The target is a LysR family transcriptional regulator from Pseudomonas aeruginosa.

Target sequence: MKTLGFSDDFDLYISVALTGSFSETGRVFEMPASSVMRRINNLEEKLETRLINRSTKKLVLTETGALFLKHARKISENINQARNEIKEHTSSAVGINLANK

Starting antibody Fv, numbered sequentially along each chain: VH: DVQLQESGPSLVKPSQTLSLTCSVTGDSVSDHSWSWIRKFPGNRLEYMGYVNTSGDAYYNPSLKSRISITRDTSKNQYYLDLNSVTTEDTATYYCANFFGIYWGQGTLVTVSA VL: DIVLTQSPATLSVTPGNSVSLSCRASQSVSSIFHWYQQKSHESPRLLIKFTSKRVSGIPSRFSGSGSGTDFTLSINSVETEDFGMYFCQQMTLNYTTFGGGTKLEIK

Structure prediction before any mutation:
Amino acid sequence: MKTLGFSDDFDLYISVALTGSFSETGRVFEMPASSVMRRINNLEEKLETRLINRSTKKLVLTETGALFLKHARKISENINQARNEIKEHTSSAVGINLANK
Amino acid sequence: DVQLQESGPSLVKPSQTLSLTCSVTGDSVSDHSWSWIRKFPGNRLEYMGYVNTSGDAYYNPSLKSRISITRDTSKNQYYLDLNSVTTEDTATYYCANFFGIYWGQGTLVTVSA
Amino acid sequence: DIVLTQSPATLSVTPGNSVSLSCRASQSVSSIFHWYQQKSHESPRLLIKFTSKRVSGIPSRFSGSGSGTDFTLSINSVETEDFGMYFCQQMTLNYTTFGGGTKLEIK
């Protein structure tokens, strides 16, 4: 089962926070560093806040970025949990019989 | 073609500091986050810590009082210092990048009087 | 501390059969969860990253799944080259842990 597109953005964010690097993150996610940066920019746009300060030497989380990191981890857990539950449901022939109403 | 090679002593006495070097070739040490991992007799792995691309280090809480991981970008190396070793620190020590794609061959360090 | 408990500790299998290796976390963990193989006298080799993403060059008979506290590495039609140790790893900010390992051996 493939990961939903938006859900990858949380794993990307977590990985950038752990490594301090768009490039290293891009390598493990098999995409250019510019693509990692663009996805993080889009996430910041949707949240209407900066999560990462981008200096010439290193990436530093903002206060909201550190707060969001805690939530991003939980969101990633929940998306994977939902995906597994859906996978288990489609693997069993489970139906709901509403014929009595 | 990133390659990692551990180097350092194979025998260290109790109470001394264990110092290991990981030499990196094929890419710059500043472009990756780098880990130290050890394998005890009995095949248990322990993650010791890592240094990220900004040079900030993060350690296993069980080791935090006696571990240091640093790097030298001019030599393209990163290092492990483990203070106050005991025989319980006898293990094979590996360097690896943070995501575990590249590993050194490992170096056995025995702590013995 | 997050403890990863791998089961079984040893799994004996005849080549050609399929197996599943279990890793259970003491508390819920994110999808940043990895599986490694280590053969005798070799360094660990990353097989599965981010719960279910096979690393380039790893045979398609390896797959990973799971979430929360329960994670599984599956090997479909085990080959003789697959025997060895398997470790799970979870990553959190400021520390990461490995499971105790499962030894996969010939039956």

All structures and binding outcomes here are computed predictions, not measurements.

The first mutant has isoleucine in place of heavy-chain Thr53 and glutamine in place of heavy-chain Phe99. Thr53 hydrogen-bonds to the target backbone at Thr19 and Gly20, while Phe99 rests against the target's Thr19, Glu24 and Val28. Bearing these substitutions, the binder is predicted to bind far less strongly than its parent, the starting design. No reliable pose emerges, so the loss of a hydroxyl and an aromatic ring is only a plausible explanation.

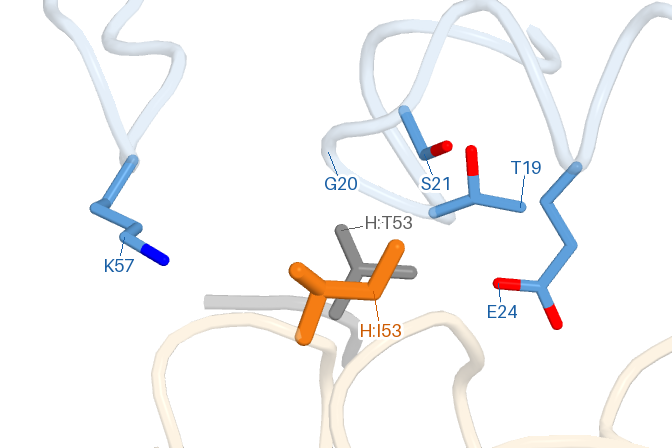
Isoleucine in place of heavy-chain Thr53 near target Thr19, Gly20 and Ser21, with the old side chain gray, the new one orange and the target blue. Throughout, dashed lines are the polar contacts of just the one model drawn; a bond that most other predictions lack is treated as absent in the text.

Next come tyrosine in place of light-chain Ser30, which grazes target Ser76 and Glu77, and leucine in place of light-chain Thr92, which leans on target Arg73. The pair is evaluated for binding, and the prediction is strongly unfavorable. Tyr30 gains little, Leu92 loses Arg73, and the pose shifts, pulling light-chain Ile32 off target Ile14. The larger side chains may not fit this edge.

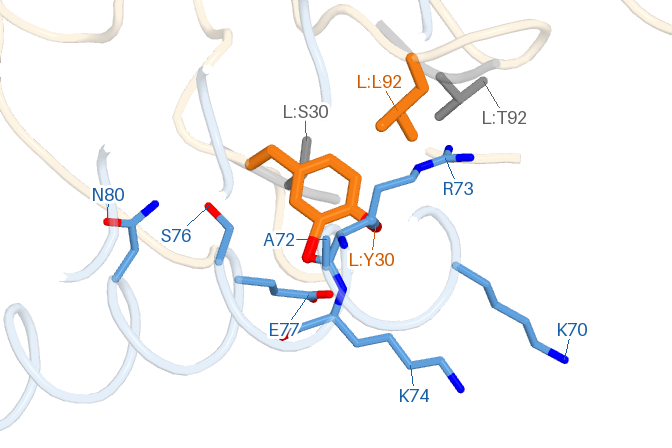
Light-chain Tyr30 and Leu92 near target Arg73, Ser76, Glu77 and Asn80.

Threonine in place of heavy-chain Ser30, which has no steady contact, accompanies asparagine in place of heavy-chain Ser33, which hydrogen-bonds to target Glu24. Taken together, they appear to disfavor binding in the model. Asn33 reaches target Thr19 but gives up its side-chain bond to Glu24, and heavy-chain Tyr50, Asn52 and Thr53 lose contacts with target Leu18 and Thr19. The longer amide may unsettle its neighbors.

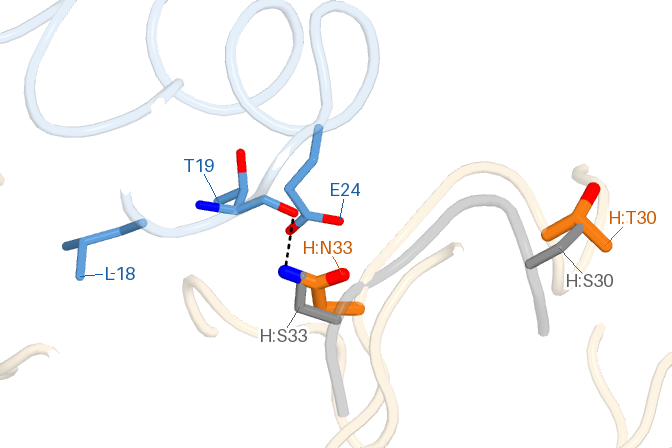
Heavy-chain Asn33 and Thr30, with target Leu18, Thr19 and Glu24.

Isoleucine in place of heavy-chain Thr53, the backbone-binding residue, returns with threonine in place of light-chain Ser52, which has no lasting hold on the target. Bearing both, the binder is expected to bind much less strongly. Again the pose is uncertain. Since the light-chain change is conservative, suspicion falls on Ile53.

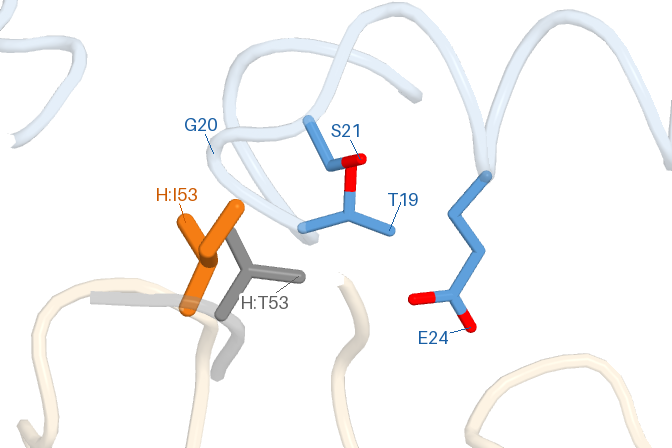
Isoleucine in place of heavy-chain Thr53, with target Thr19, Gly20, Ser21 and Glu24.

Another mutant has glutamate in place of heavy-chain Asp27, which makes no steady contact, and isoleucine in place of light-chain Thr92, beside target Arg73. The computed call on binding is unfavorable. Glu27 only brushes target Arg27, and Ile92 keeps the Arg73 contact. Light-chain Ser67 loses its hydrogen bond to target Asn84, but the local contacts explain little.

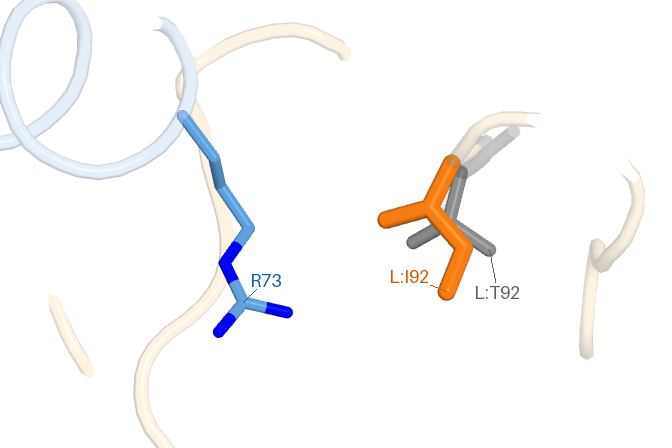
Isoleucine in place of light-chain Thr92 beside target Arg73.

Isoleucine in place of heavy-chain Phe99 is joined by serine in place of light-chain Thr92, altering the contacts with target Thr19, Glu24 and Val28 and with Arg73, respectively. As a pair, they appear to disfavor predicted binding heavily. Ile99 retains only Val28, Ser92 lets go of Arg73, and the pose moves. A branched aliphatic side chain probably cannot span the surface that the flat ring covers.

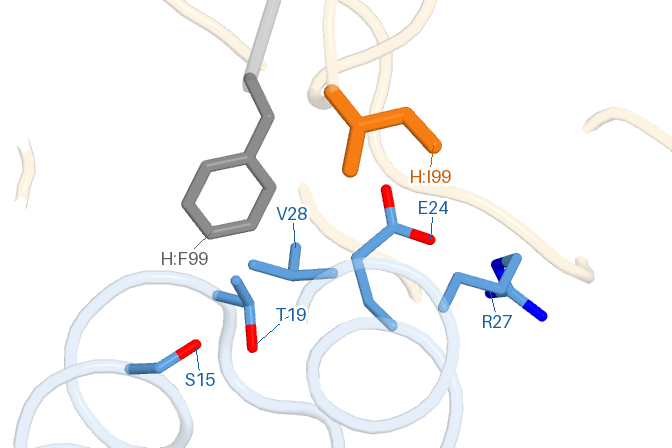
Isoleucine in place of heavy-chain Phe99, with target Thr19, Glu24 and Val28.

Isoleucine in place of heavy-chain Thr53 now comes with proline in place of heavy-chain Asp56, which lies at the fringe of target Lys58. With these substitutions, modelled binding is far weaker. Ile53 sits against target Gly20 and Ser21 without threonine's hydrogen bonds, and Pro56 has no stable contact. Exposed backbone at this target loop seems to need a polar partner, although proline may add its own penalty.

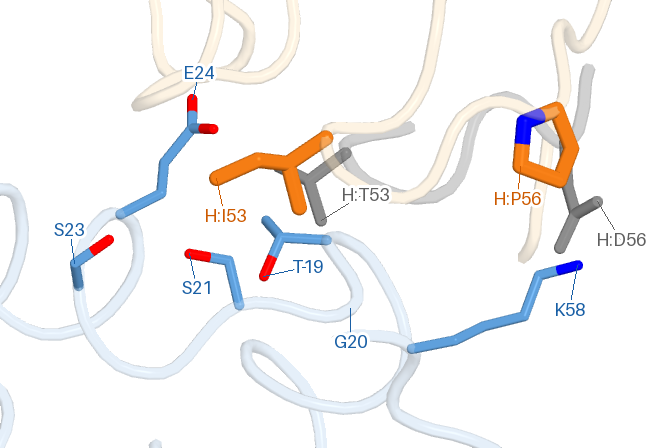
Heavy-chain Ile53 and Pro56, with target Thr19, Gly20, Ser21 and Lys58.

The next mutant has phenylalanine in place of heavy-chain His32, which skims target Glu24 and Arg27, and glycine in place of heavy-chain Ser54, which contacts target Lys58. The predicted effect on binding is favorable, and this mutant becomes the parent. Phe32 settles against Glu24 and Arg27, while Gly54 only brushes target Thr19 and Lys58. The ring likely suits the aliphatic stems of those charged residues, though glycine could also help by relaxing its loop.

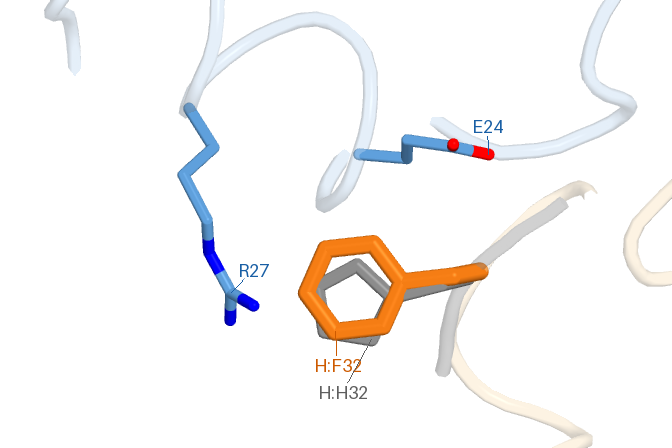
Phenylalanine in place of heavy-chain His32 beside target Glu24 and Arg27.

Aspartate in place of heavy-chain Asn52, which rests on target Thr19, is paired with valine in place of light-chain Ile32, which rests on target Ile14. Together they appear to favor binding in the model, and both carry forward into the new parent. Asp52 forms a salt bridge with target Lys58, and Val32 meets target Leu18, which heavy-chain Tyr50 releases. Heavy-chain Asn97 gains a hydrogen bond to target Glu24. Charge pairing is an attractive explanation, but neither mutation is tested alone.

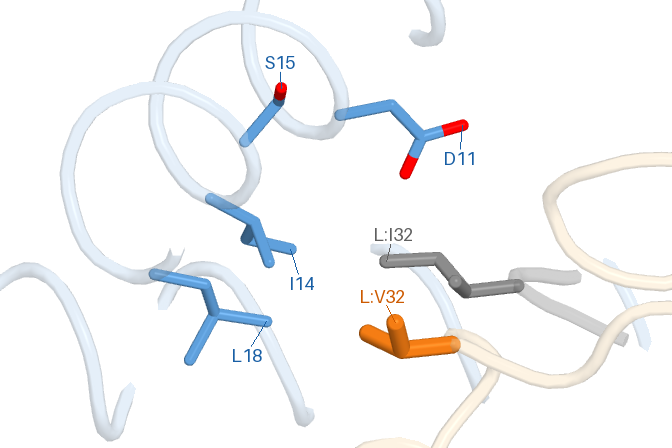
Valine in place of light-chain Ile32, with target Ile14 and Leu18.

Now glutamine goes in place of heavy-chain Phe32, which covers target Ser23, Glu24 and Arg27, and tryptophan in place of heavy-chain Tyr102, which hydrogen-bonds to that arginine. So substituted, the binder is predicted to bind far less strongly. Gln32 keeps only Glu24, and Trp102 touches Arg27 without the hydrogen bond. Both changes plausibly loosen the grip around the arginine.

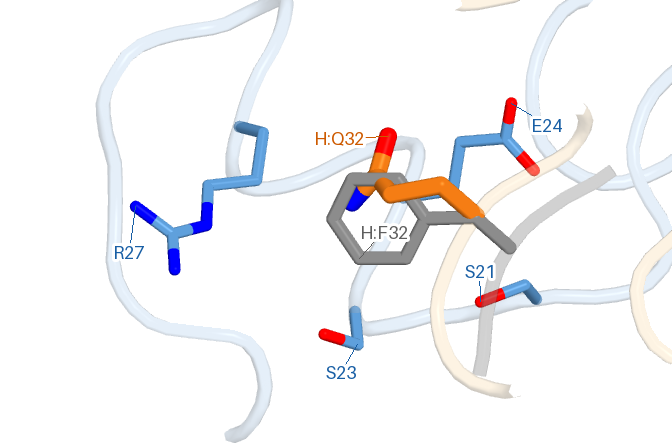
Glutamine in place of heavy-chain Phe32, with target Ser23, Glu24 and Arg27.

Glycine in place of light-chain Ser30, now against target Arg73, comes with threonine in place of light-chain Ser31, now hydrogen-bonded to target Ser76. The computed call is neutral, and the parent stays. Gly30 loses Arg73, while Thr31 preserves the hydrogen bond and adds contact with target Glu77. Small gains and losses seem to cancel.

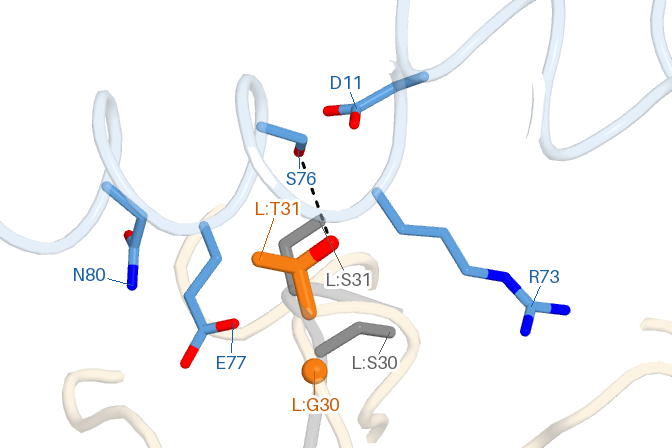
Light-chain Gly30 and Thr31, with target Arg73, Ser76 and Glu77.

The following mutant has isoleucine in place of heavy-chain Asp31, whose backbone bonds to target Ser21, and tyrosine in place of heavy-chain Phe99, which engages target Glu24 and Val28. The combination appears to disfavor predicted binding. Ile31 keeps the backbone bond, and Tyr99 adds hydrogen bonds to target Ser15. However, light-chain Phe50 leaves target Ile14, and light-chain Lys53 nears the like-charged target Arg83. Accommodating the hydroxyl may cost more than its bonds repay.

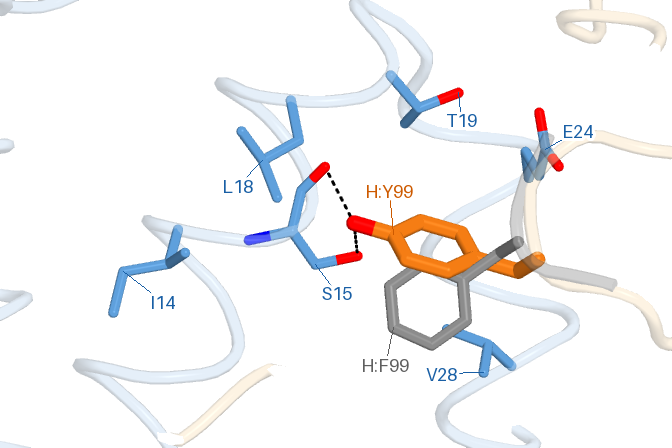
Tyrosine in place of heavy-chain Phe99, with target Ile14, Ser15, Glu24 and Val28.

Threonine in place of light-chain Ser31, the partner of target Ser76, reappears with serine in place of light-chain Thr92, which in this parent only grazes target Arg73. Bearing these, the binder is expected to bind with about unchanged strength, so neither is kept. Thr31 again holds Ser76, and Ser92 remains peripheral. This tolerance suggests that Ile99 drove the earlier loss alongside Ser92, though the parent differs.

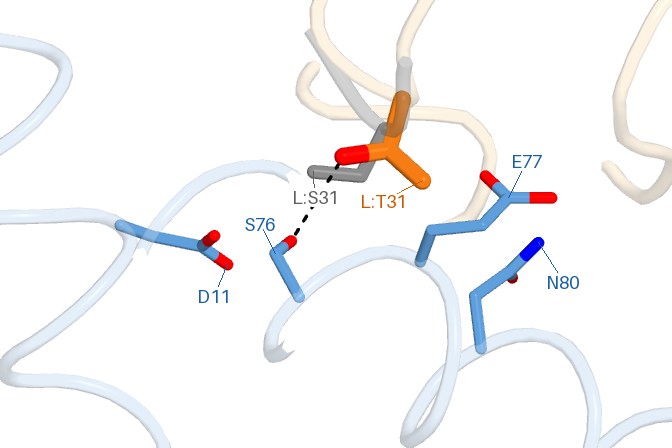
Threonine in place of light-chain Ser31, with target Ser76, Glu77 and Asn80.

Leucine in place of heavy-chain Thr53, now bonded to the backbone of target Gly20, accompanies tyrosine in place of heavy-chain Phe99, over target Glu24 and Val28. The modelled verdict is unfavorable. Leu53 trades its hydrogen bond for contact with target Ser21 and Lys58. Tyr99 again reaches target Ser15, and light-chain Phe50 again leaves target Ile14. Either could be responsible, since both echo earlier losses.

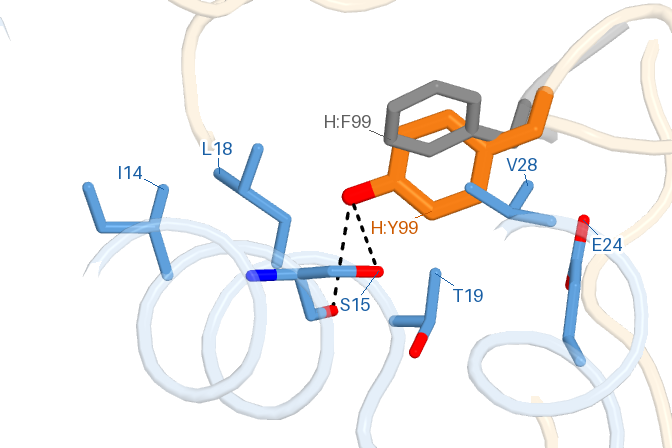
Tyrosine in place of heavy-chain Phe99, with target Ser15, Thr19 and Val28.

Threonine in place of heavy-chain Asp52, the salt-bridge partner of target Lys58, is combined with lysine in place of heavy-chain Phe98, which lies over target Leu18 and Thr19. Jointly, they appear to disfavor binding in the model. Thr52 makes no lasting contact, and Lys98 bonds to the Leu18 backbone but loses Thr19. Removing a charge pair and putting a charge on a largely nonpolar patch are both likely costs.

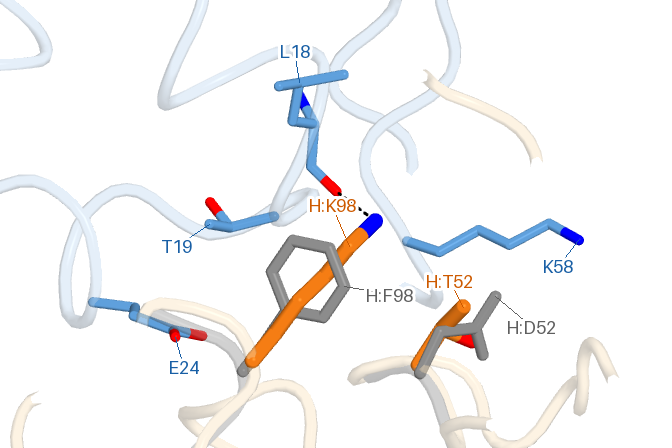
Heavy-chain Thr52 and Lys98, with target Leu18, Thr19 and Lys58.

Serine in place of heavy-chain Asp56, which now also pairs with target Lys58, comes with phenylalanine in place of light-chain Ser56, which hydrogen-bonds to target Glu30. With both, the binder is predicted to bind less strongly. Ser56 in the heavy chain scarcely reaches Lys58, and light-chain Phe56 lies against Glu30 with only the backbone bond preserved. Nonpolar contact apparently does not make up for the lost polar interactions.

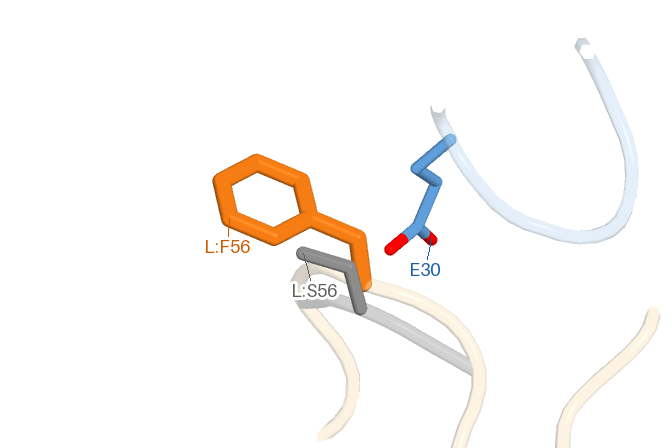
Phenylalanine in place of light-chain Ser56 beside target Glu30.

The best design carries heavy-chain Phe32, Asp52 and Gly54 with light-chain Val32. It has a confidently modelled interface and is predicted to bind far better than the start.

Final sequence: VH: DVQLQESGPSLVKPSQTLSLTCSVTGDSVSDFSWSWIRKFPGNRLEYMGYVDTGGDAYYNPSLKSRISITRDTSKNQYYLDLNSVTTEDTATYYCANFFGIYWGQGTLVTVSA VL: DIVLTQSPATLSVTPGNSVSLSCRASQSVSSVFHWYQQKSHESPRLLIKFTSKRVSGIPSRFSGSGSGTDFTLSINSVETEDFGMYFCQQMTLNYTTFGGGTKLEIK

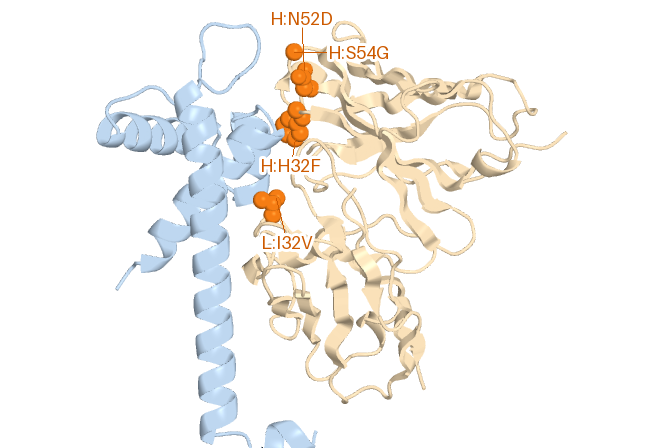
The final complex, with the target pale blue, the binder pale orange and the changed side chains as orange spheres.

Although all the evidence comes from paired mutations, the predictions favor an aromatic center with well-matched polar surroundings. Heavy-chain Phe32, Phe98 and Phe99 cover the target from Leu18 to Val28, with heavy-chain Tyr102 hydrogen-bonding to target Arg27. Target Lys58 is best met by acids at heavy-chain 52 and 56, and the target's Gly20 backbone by threonine at heavy-chain 53. In the light chain, Val32 and Phe50 supply nonpolar contact with target Leu18 and Ile14, Lys53 pairs with target Asp8 and Asp11, and Ser56 offers a hydroxyl to target Glu30. Small residues at light-chain 30, 31 and 92 leave some freedom.

The predictions argue against larger hydrophobic residues at heavy-chain 53 or light-chain 92, against removing the acids beside target Lys58, and against replacing the central phenylalanines, even with a tyrosine that adds hydrogen bonds.